# Substitutions in an antibody Fv directed at a DUF4258 domain-containing protein

The starting design is an antibody Fv whose heavy chain (HC) and light chain (LC) sit against a largely helical surface of the target, a DUF4258 domain-containing protein. All structures and outcomes here come from computational assessment of the interface, not from experiment.

Target sequence: MNNPHRLTKADLDTVRISRHAREVMARRAIAEVDVARTLVNGSSHPHKGLRRYILGDLCVVFAPDDRVVVTVLLFTEERWTDEDARRR

Starting design: VH: QVQLVQSGAEVKKPGASVKVSCKASGYTFTDYDMHWVRQAPGQGLEWMGYIDPGDGETSYHQNFKDRVTMTRDTSISTAYMELSRLRSDDTAVYYCARSLGHSPLKSGMAIWGQGTTVTVSS VL: DIVMSQSPSSLSASVGDRVTITCKSSQSLYKPFTRTYLLAWYQQKPGKSPKLLIYWASKRASGVPDRFSGSGSGTDFTLTISSLQPEDFATYYCQQAKKGYTFGQGTKLEIK

The two are predicted to dock like this:
Amino acid sequence: MNNPHRLTKADLDTVRISRHAREVMARRAIAEVDVARTLVNGSSHPHKGLRRYILGDLCVVFAPDDRVVVTVLLFTEERWTDEDARRR
Amino acid sequence: QVQLVQSGAEVKKPGASVKVSCKASGYTFTDYDMHWVRQAPGQGLEWMGYIDPGDGETSYHQNFKDRVTMTRDTSISTAYMELSRLRSDDTAVYYCARSLGHSPLKSGMAIWGQGTTVTVSS
Amino acid sequence: DIVMSQSPSSLSASVGDRVTITCKSSQSLYKPFTRTYLLAWYQQKPGKSPKLLIYWASKRASGVPDRFSGSGSGTDFTLTISSLQPEDFATYYCQQAKKGYTFGQGTKLEIK
Repeated sequence: MNNPHRLTKADLDTVRISRHAREVMARRAIAEVDVARTLVNGSSHPHKGLRRYILGDLCVVFAPDDRVVVTVLLFTEERWTDEDARRR
Repeated sequence: QVQLVQSGAEVKKPGASVKVSCKASGYTFTDYDMHWVRQAPGQGLEWMGYIDPGDGETSYHQNFKDRVTMTRDTSISTAYMELSRLRSDDTAVYYCARSLGHSPLKSGMAIWGQGTTVTVSS
Repeated sequence: DIVMSQSPSSLSASVGDRVTITCKSSQSLYKPFTRTYLLAWYQQKPGKSPKLLIYWASKRASGVPDRFSGSGSGTDFTLTISSLQPEDFATYYCQQAKKGYTFGQGTKLEIK
């Protein structure tokens, strides 16, 4: 794999999903498998000290230093932010 | 319904290779990891590795890494395990087994093939 | 490598007995992503393929009778059969999936 920021299946063993991200996932009916697929197979983009992993219409916001999924976003809701996701 | 059917028994000499096939039916082949597990006579289960049939990526146990190759053909929903430089202690029943849940999440091995006996004797 | 140790290696029991089999791993099997323990239990009868009983330490696989239960956390796990039936005499394996996949050595459950 040529993407140096791609997570492997083994890397997922140490990744945590934050309470906020889980609340967004429940509200949006996003499954853990959808988040996992996005982290492993999605394109990776830096964003303000975090990384965005994008697959289809799902964006997973990941803090690489803490190894935590901070939040999830849907691209069809282009104005959603981490603060918007937390408010819900 | 969901089924894994393996190729027939093999008798090999030391130094040869064996290639076992595992044909899947009744489900979307590319959604689930496929494992290979062997069992020598009277012994326990030994995990050899898996393949993700969606992208062809593999993970092998260190004991087999230099002798095993796992492949798949998605057009016929079939996984393959090839073990080279066979020794007499490779005599075993070889199983393919599909994961319970979708890749890449880890779960148990829910669907098992019937097993393929490979006998390696001089 | 994560080493898996099952206890006991064999045991004899009667129909109707409550049976407990233990499995100990050399490292924690906790997966933060799913908040689960990556530990499974399998049943195998002679000449047959293994059958998944329990995954994620405590979840019963589809079609598995509720007399089978799994428990434990961290490194210590238990399979319990609450009331043995004649069809339960078999060999049982635990299996970790945290780092690679490793089976315990097996526990043979025999009729007393």

Numbering is sequential along each chain. Binder residues carry the label HC or LC, and unlabelled numbered residues belong to the target.

Two binder loops supply most of the packing. In CDR-L1, LC Phe33 lies against Leu12, Val15, Ile17, Glu32, Val35, Ala36 and Leu39, while its backbone hydrogen-bonds to Val15 and Arg22. In CDR-H3, HC Pro104 and HC Leu105 cover the helix running from Glu32 to Val40. Salt bridges surround this patch: HC Asp33 and HC Asp52 pair with Lys9, HC Glu57 with Arg6, and HC Lys106 and LC Lys31 with Asp13.

Each mutant is made from, and compared with, the working design, meaning the best design so far.

## 1. LC Phe33Trp

If the binder undergoes LC Phe33Trp, its complex with the target is predicted to form far less readily. Phenylalanine fits among the target's mostly aliphatic side chains, whereas the tryptophan mutant cannot be placed reliably. The larger indole may not fit the available space. The starting design remains the working design.

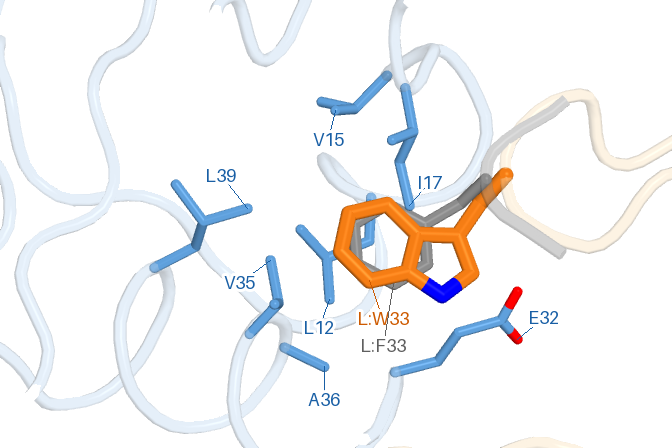
LC Phe33Trp, with the old side chain in gray, the new one in orange, and target residues including Leu12, Val15, Ile17 and Ala36 in blue. Dashes in these pictures mark polar contacts in a single prediction; the text follows the consensus of the predictions, so the two can differ.

## 2. LC Thr34Gln

If LC Thr34Gln were made, binding would be expected to improve. Threonine at this CDR-L1 position rests against Glu32, while glutamine only grazes Glu32 and Arg22. Elsewhere, HC Asp52 loses its packing against Lys9, and LC Lys31 and LC Phe33 lose theirs against Leu12. A flexible amide may suit the charged surroundings, but the contacts do not explain the gain. This mutant becomes the working design.

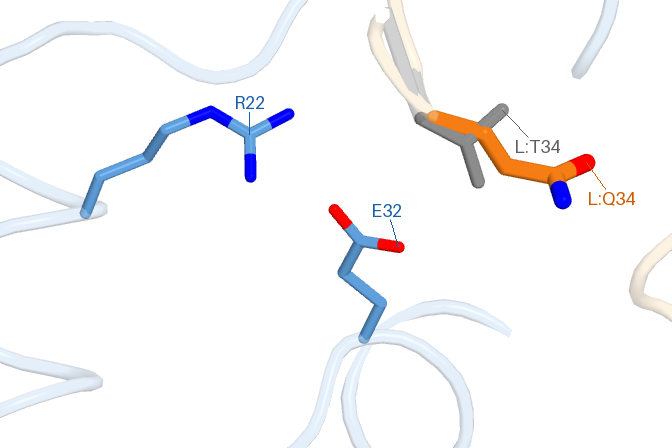
LC Thr34Gln beside target Arg22 and Glu32.

## 3. HC Ser103Thr

After HC Ser103Thr, the binder is predicted to hold the target far more loosely than the working design does. This CDR-H3 serine makes a backbone hydrogen bond to Arg37, and with threonine no dependable binding arrangement emerges. The added methyl group may crowd the loop or alter its preferred shape. Serine stays.

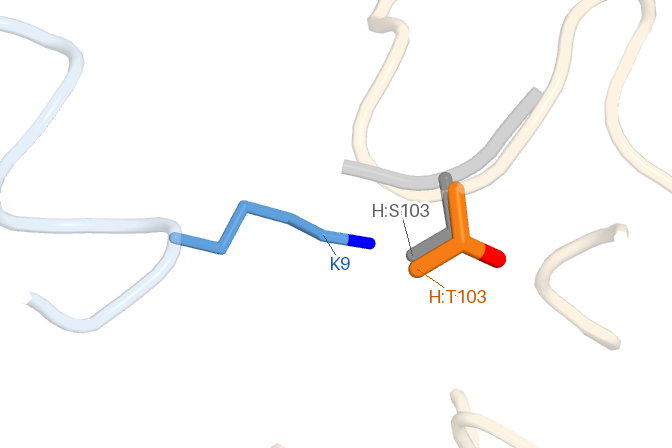
HC Ser103Thr, overlaid on the earlier design's pose, near target Lys9.

## 4. HC Pro104Asp

With HC Pro104Asp, the complex is expected to form far less readily. Proline at this CDR-H3 position contacts Lys9, Leu12, Ala36, Arg37 and Val40, while the placement of the aspartate mutant is uncertain. Despite the basic residues nearby, much of this surface is nonpolar, and stripping water from a carboxylate there is probably costly. The substitution is set aside.

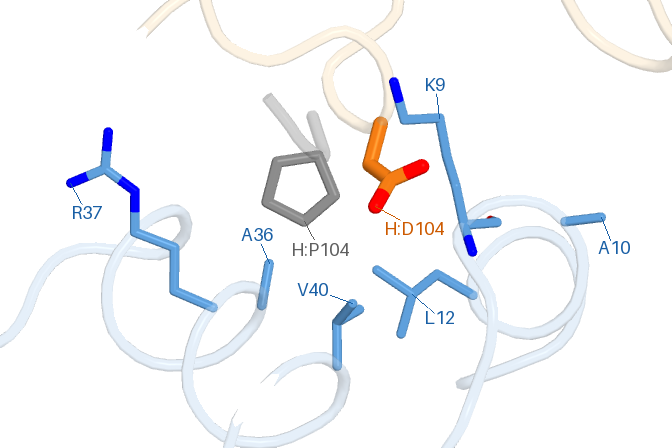
HC Pro104Asp, overlaid on the earlier design's pose, among target Lys9, Leu12, Ala36, Arg37 and Val40.

## 5. LC Phe33Tyr

If LC Phe33Tyr were made, predicted binding would be severely compromised. In the working design, the phenyl ring lies against Val15, Ile17, Glu32, Val35, Ala36 and Leu39. Tyrosine adds only a hydroxyl, yet the mutant yields no trustworthy model of the complex. The pocket may tolerate neither the extra length nor the polarity. Phenylalanine is retained.

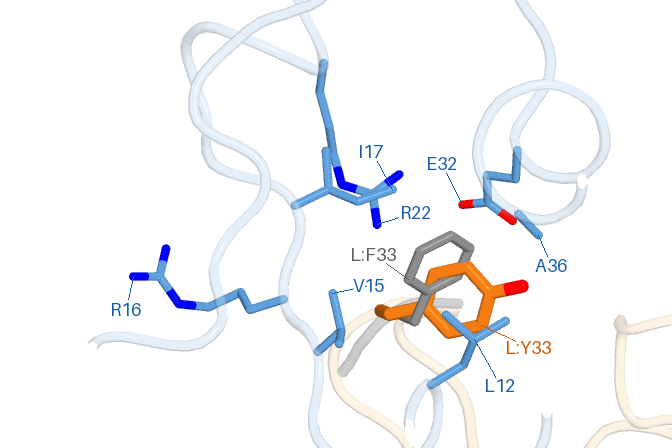
LC Phe33Tyr, overlaid on the earlier design's pose, with target Val15, Ile17, Glu32 and Ala36.

## 6. HC Pro104Leu

After HC Pro104Leu, the binder is predicted to hold the target more tightly than the working design does. Leucine keeps proline's contacts with Lys9, Ala36, Arg37 and Val40 but gives up Leu12. Its neighbours adjust: HC His102 gains packing against Val33, and the backbone hydrogen bond of HC Ser103 moves from Arg37 to Lys9. HC Tyr50 loses its contact with Lys9, and HC Asp55 loses a salt bridge with Arg6.

Leucine plausibly preserves the nonpolar fit while freeing the backbone from proline's ring. The working design is now HC Pro104Leu + LC Thr34Gln.

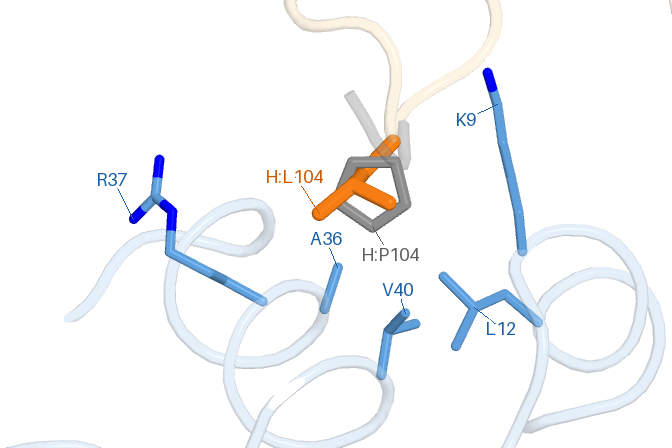
HC Pro104Leu among target Lys9, Leu12, Ala36, Arg37 and Val40.

## 7. HC Ser103Tyr

If the binder undergoes HC Ser103Tyr, the complex is predicted to form far less readily. Tyrosine leans against Lys9, but the backbone hydrogen bond that serine makes to that residue disappears. Together with the threonine result, this suggests that the loop needs a very small side chain here. The working design keeps serine.

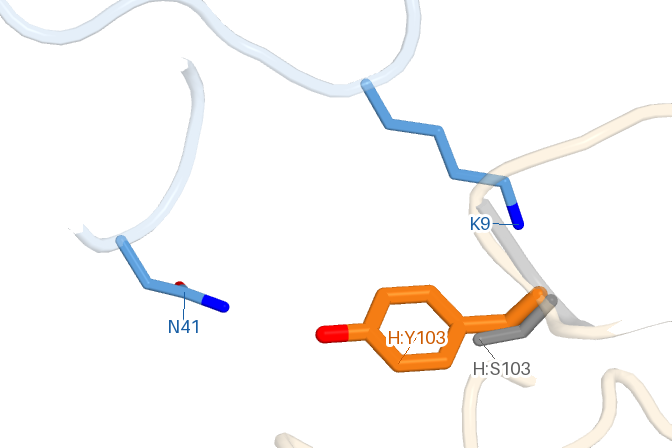
HC Ser103Tyr near target Lys9 and Asn41.

## 8. LC Phe33Tyr

If LC Phe33Tyr were made in the updated working design, computed binding would again be severely compromised. This time the ring can be placed. The backbone hydrogen bonds persist, and the hydroxyl bonds to the backbone of Glu32 and Ala36, but packing against Val35 and Leu39 is lost. New hydrogen bonds apparently do not repay the poorer hydrophobic fit, and phenylalanine stays.

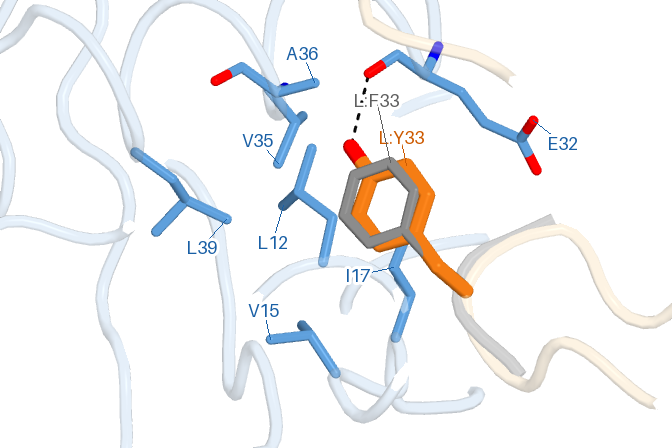
LC Phe33Tyr with target Glu32, Val35, Ala36 and Leu39 among the surrounding residues.

## 9. HC His102Tyr

After HC His102Tyr, the binder is expected to grip the target more loosely than the working design does. Both rings touch Val33 from this CDR-H3 position, so the contacts do not account for the loss. The smaller imidazole may simply fit better, and it is kept.

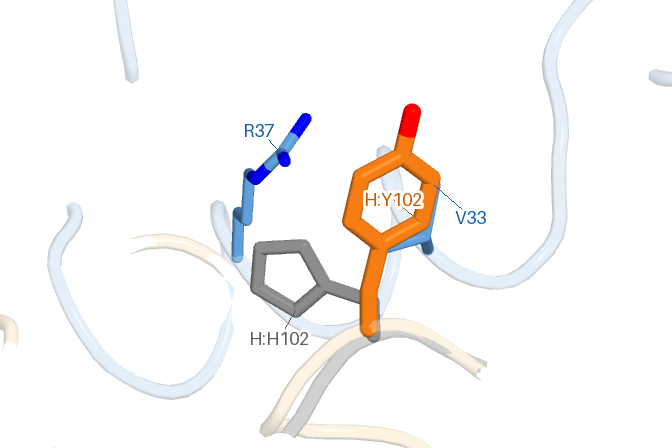
HC His102Tyr beside target Val33 and Arg37.

## 10. LC Gln34Thr

If the binder undergoes LC Gln34Thr, restoring the starting residue, the complex is predicted to form far less readily. Glutamine makes only glancing contact with Arg22 and Glu32, yet without it the binder has no well-defined position on the target. Threonine is compatible with the starting complex, so its effect may depend on the leucine now at HC position 104. Glutamine is retained.

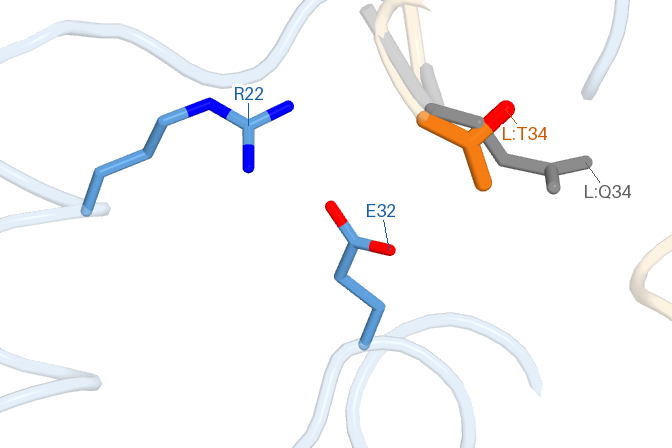
LC Gln34Thr beside target Arg22 and Glu32.

## 11. LC Phe33Asn

If LC Phe33Asn were made, binding would be expected to suffer greatly. The phenyl ring spans the patch from Leu12 and Val15 to Val35 and Leu39, whereas the asparagine mutant finds no convincing fit. A short, polar amide probably leaves this hydrophobic space unfilled. The working design is unchanged.

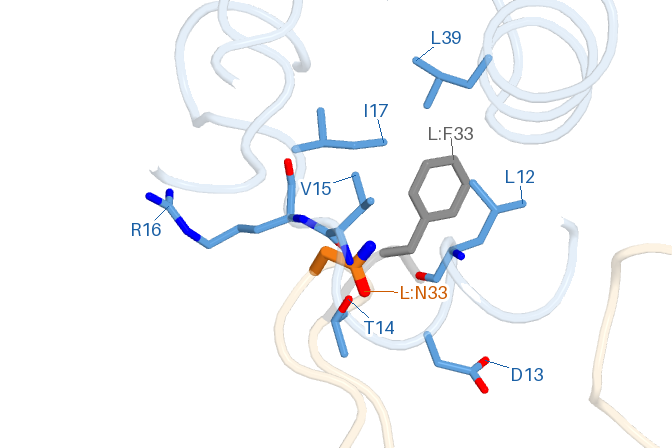
LC Phe33Asn, overlaid on the earlier design's pose, near target Leu12, Val15, Ile17 and Leu39.

## 12. LC Phe33Arg

After LC Phe33Arg, the binder's predicted hold on the target is far looser. Phenylalanine's extensive packing gives way to a model too uncertain for contacts to be assigned. Arginine is long, but its charged tip is presumably a poor match for the aliphatic pocket. The substitution is not carried forward.

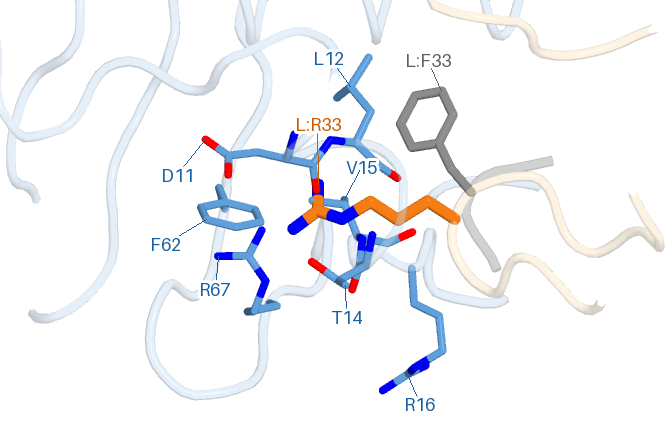
LC Phe33Arg, overlaid on the earlier design's pose, near target Asp11, Leu12, Val15 and Arg16.

## 13. LC Arg35His

With LC Arg35His, the complex is predicted to form about as readily as before. This CDR-L1 arginine lies against Arg22, bringing like charges together, while histidine scarcely reaches it. Relief of repulsion and loss of packing may roughly cancel. The working design keeps arginine.

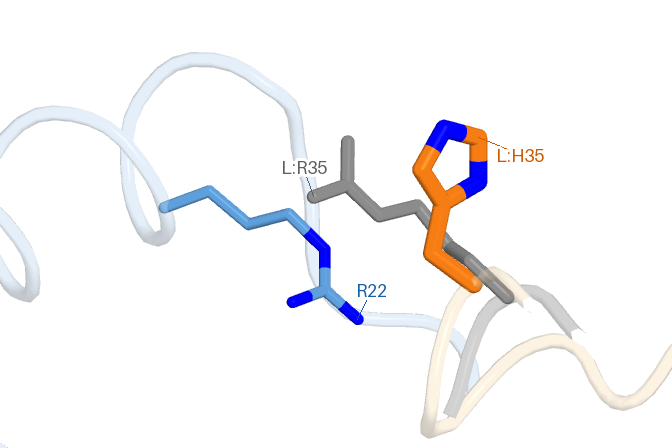
LC Arg35His next to target Arg22.

## 14. HC His102Met

If HC His102Met were made, predicted binding would be compromised. Methionine meets Val33 as histidine does. HC Asp52 gains packing against Lys9, but HC Ser103 loses its backbone hydrogen bond to that lysine. The flexible chain may support the loop less well than the imidazole does, and histidine stays.

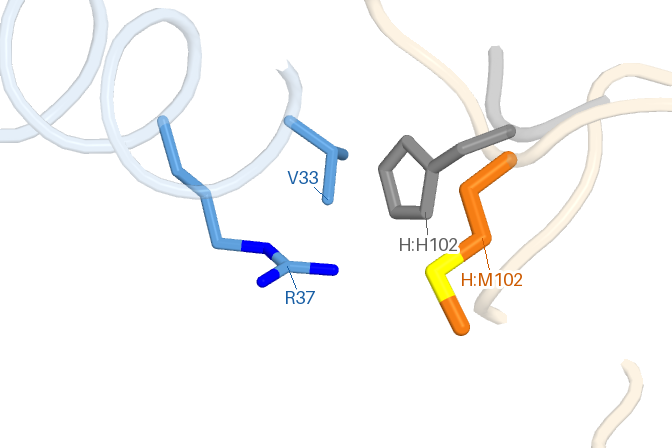
HC His102Met beside target Val33 and Arg37.

## 15. HC His102Ile

After HC His102Ile, the binder is predicted to hold the target far more loosely than the working design does. The Val33 contact survives, leaving the size of the loss unexplained. Branching close to the backbone could strain CDR-H3, and hydrophobic contact alone seems insufficient here. Histidine is retained.

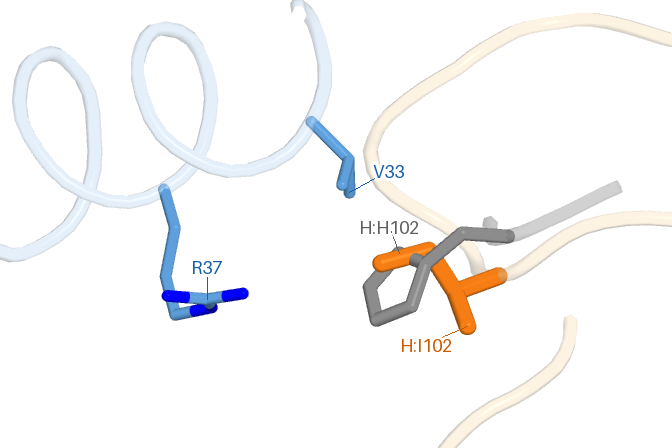
HC His102Ile beside target Val33 and Arg37.

## 16. LC Ala61Asp

If the binder undergoes LC Ala61Asp, the complex is expected to form about as readily as that of the working design. Neither residue at this CDR-L2 position makes lasting contact with the target, so the new charge is probably too remote to matter. Alanine stays.

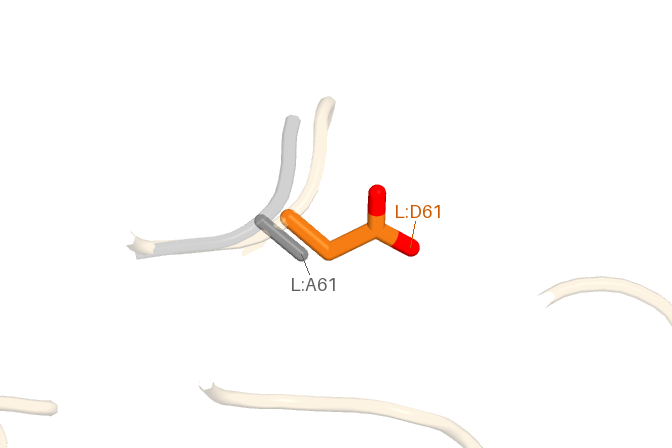
LC Ala61Asp, with no target residue close enough to be drawn.

## 17. LC Lys31Tyr

If LC Lys31Tyr were made, predicted binding would be greatly improved. Lysine at this CDR-L1 position forms a salt bridge with Asp13, whereas tyrosine both hydrogen-bonds to that aspartate and lies against it. Nearby, LC Gln34 gains packing against Glu32.

Because HC Lys106 also pairs with Asp13, another positive charge may be worth less than a rigid ring that offers both a donor and a contact surface. The substitution joins the working design.

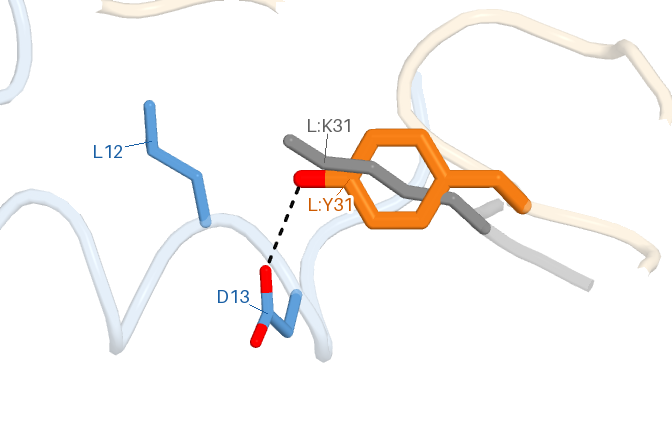
LC Lys31Tyr beside target Leu12 and Asp13.

## 18. LC Phe33Arg

After LC Phe33Arg in this new background, the binder is predicted to hold the target far more loosely. Arginine preserves the backbone hydrogen bonds and the packing against Leu12, Val15 and Ile17. It adds a salt bridge with Glu32 and a hydrogen bond to the Leu12 backbone, but loses Val35 and Ala36. As with tyrosine at this position, polar gains seem unable to replace hydrophobic fit. Phenylalanine is kept.

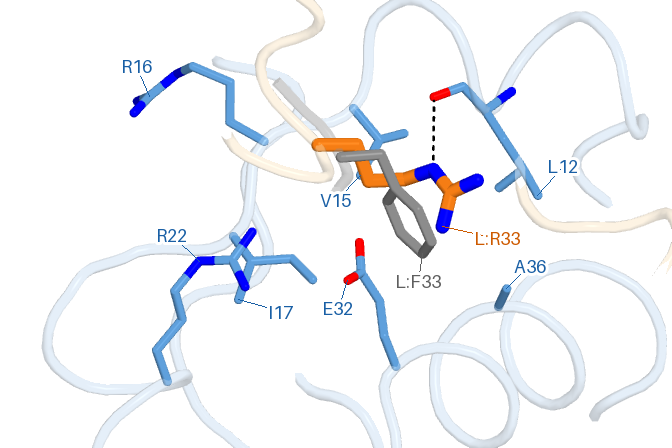
LC Phe33Arg among target Leu12, Val15, Ile17, Glu32 and Ala36.

## The final design and what the target favors

The best design overall is HC Pro104Leu + LC Lys31Tyr + LC Thr34Gln. It is predicted to bind far better than the starting design, and its interface is modelled with confidence.

Final design: VH: QVQLVQSGAEVKKPGASVKVSCKASGYTFTDYDMHWVRQAPGQGLEWMGYIDPGDGETSYHQNFKDRVTMTRDTSISTAYMELSRLRSDDTAVYYCARSLGHSLLKSGMAIWGQGTTVTVSS VL: DIVMSQSPSSLSASVGDRVTITCKSSQSLYYPFQRTYLLAWYQQKPGKSPKLLIYWASKRASGVPDRFSGSGSGTDFTLTISSLQPEDFATYYCQQAKKGYTFGQGTKLEIK

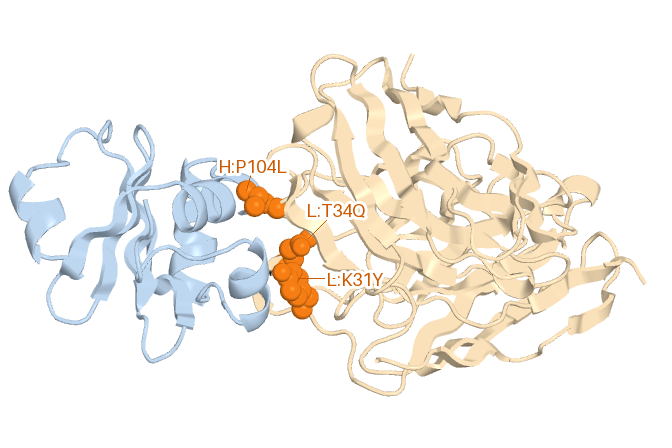
The whole final complex, with the target in pale blue, the binder in pale orange, and side chains that differ from the start as orange spheres.

The predictions favor a nonpolar center built from CDR-L1 and CDR-H3. LC Phe33 fills the patch formed by Leu12, Val15, Ile17, Val35 and Ala36, with its backbone bonded to Val15 and Arg22. HC Leu104 supplies an aliphatic side chain against Lys9, Ala36 and Arg37, while HC Leu105, which no mutant tests, covers Glu32 and Val33. Beside them, the small HC Ser103 and the compact ring of HC His102 outperform every replacement tried.

At the polar rim, the predictions prefer LC Tyr31, an aromatic hydrogen-bond donor, against Asp13, and the neutral amide of LC Gln34 against Glu32. Salt bridges from HC Asp33 and HC Asp52 to Lys9, and from HC Lys106 to Asp13, remain in the final model, although their value is untested. Histidine at LC position 35 and aspartate at LC position 61 make little difference.

The changes to avoid, by these predictions, are a larger, polar or charged replacement for LC Phe33, added bulk at HC Ser103, an acid at HC position 104, a return to threonine at LC position 34, and tyrosine, methionine or especially isoleucine in place of HC His102.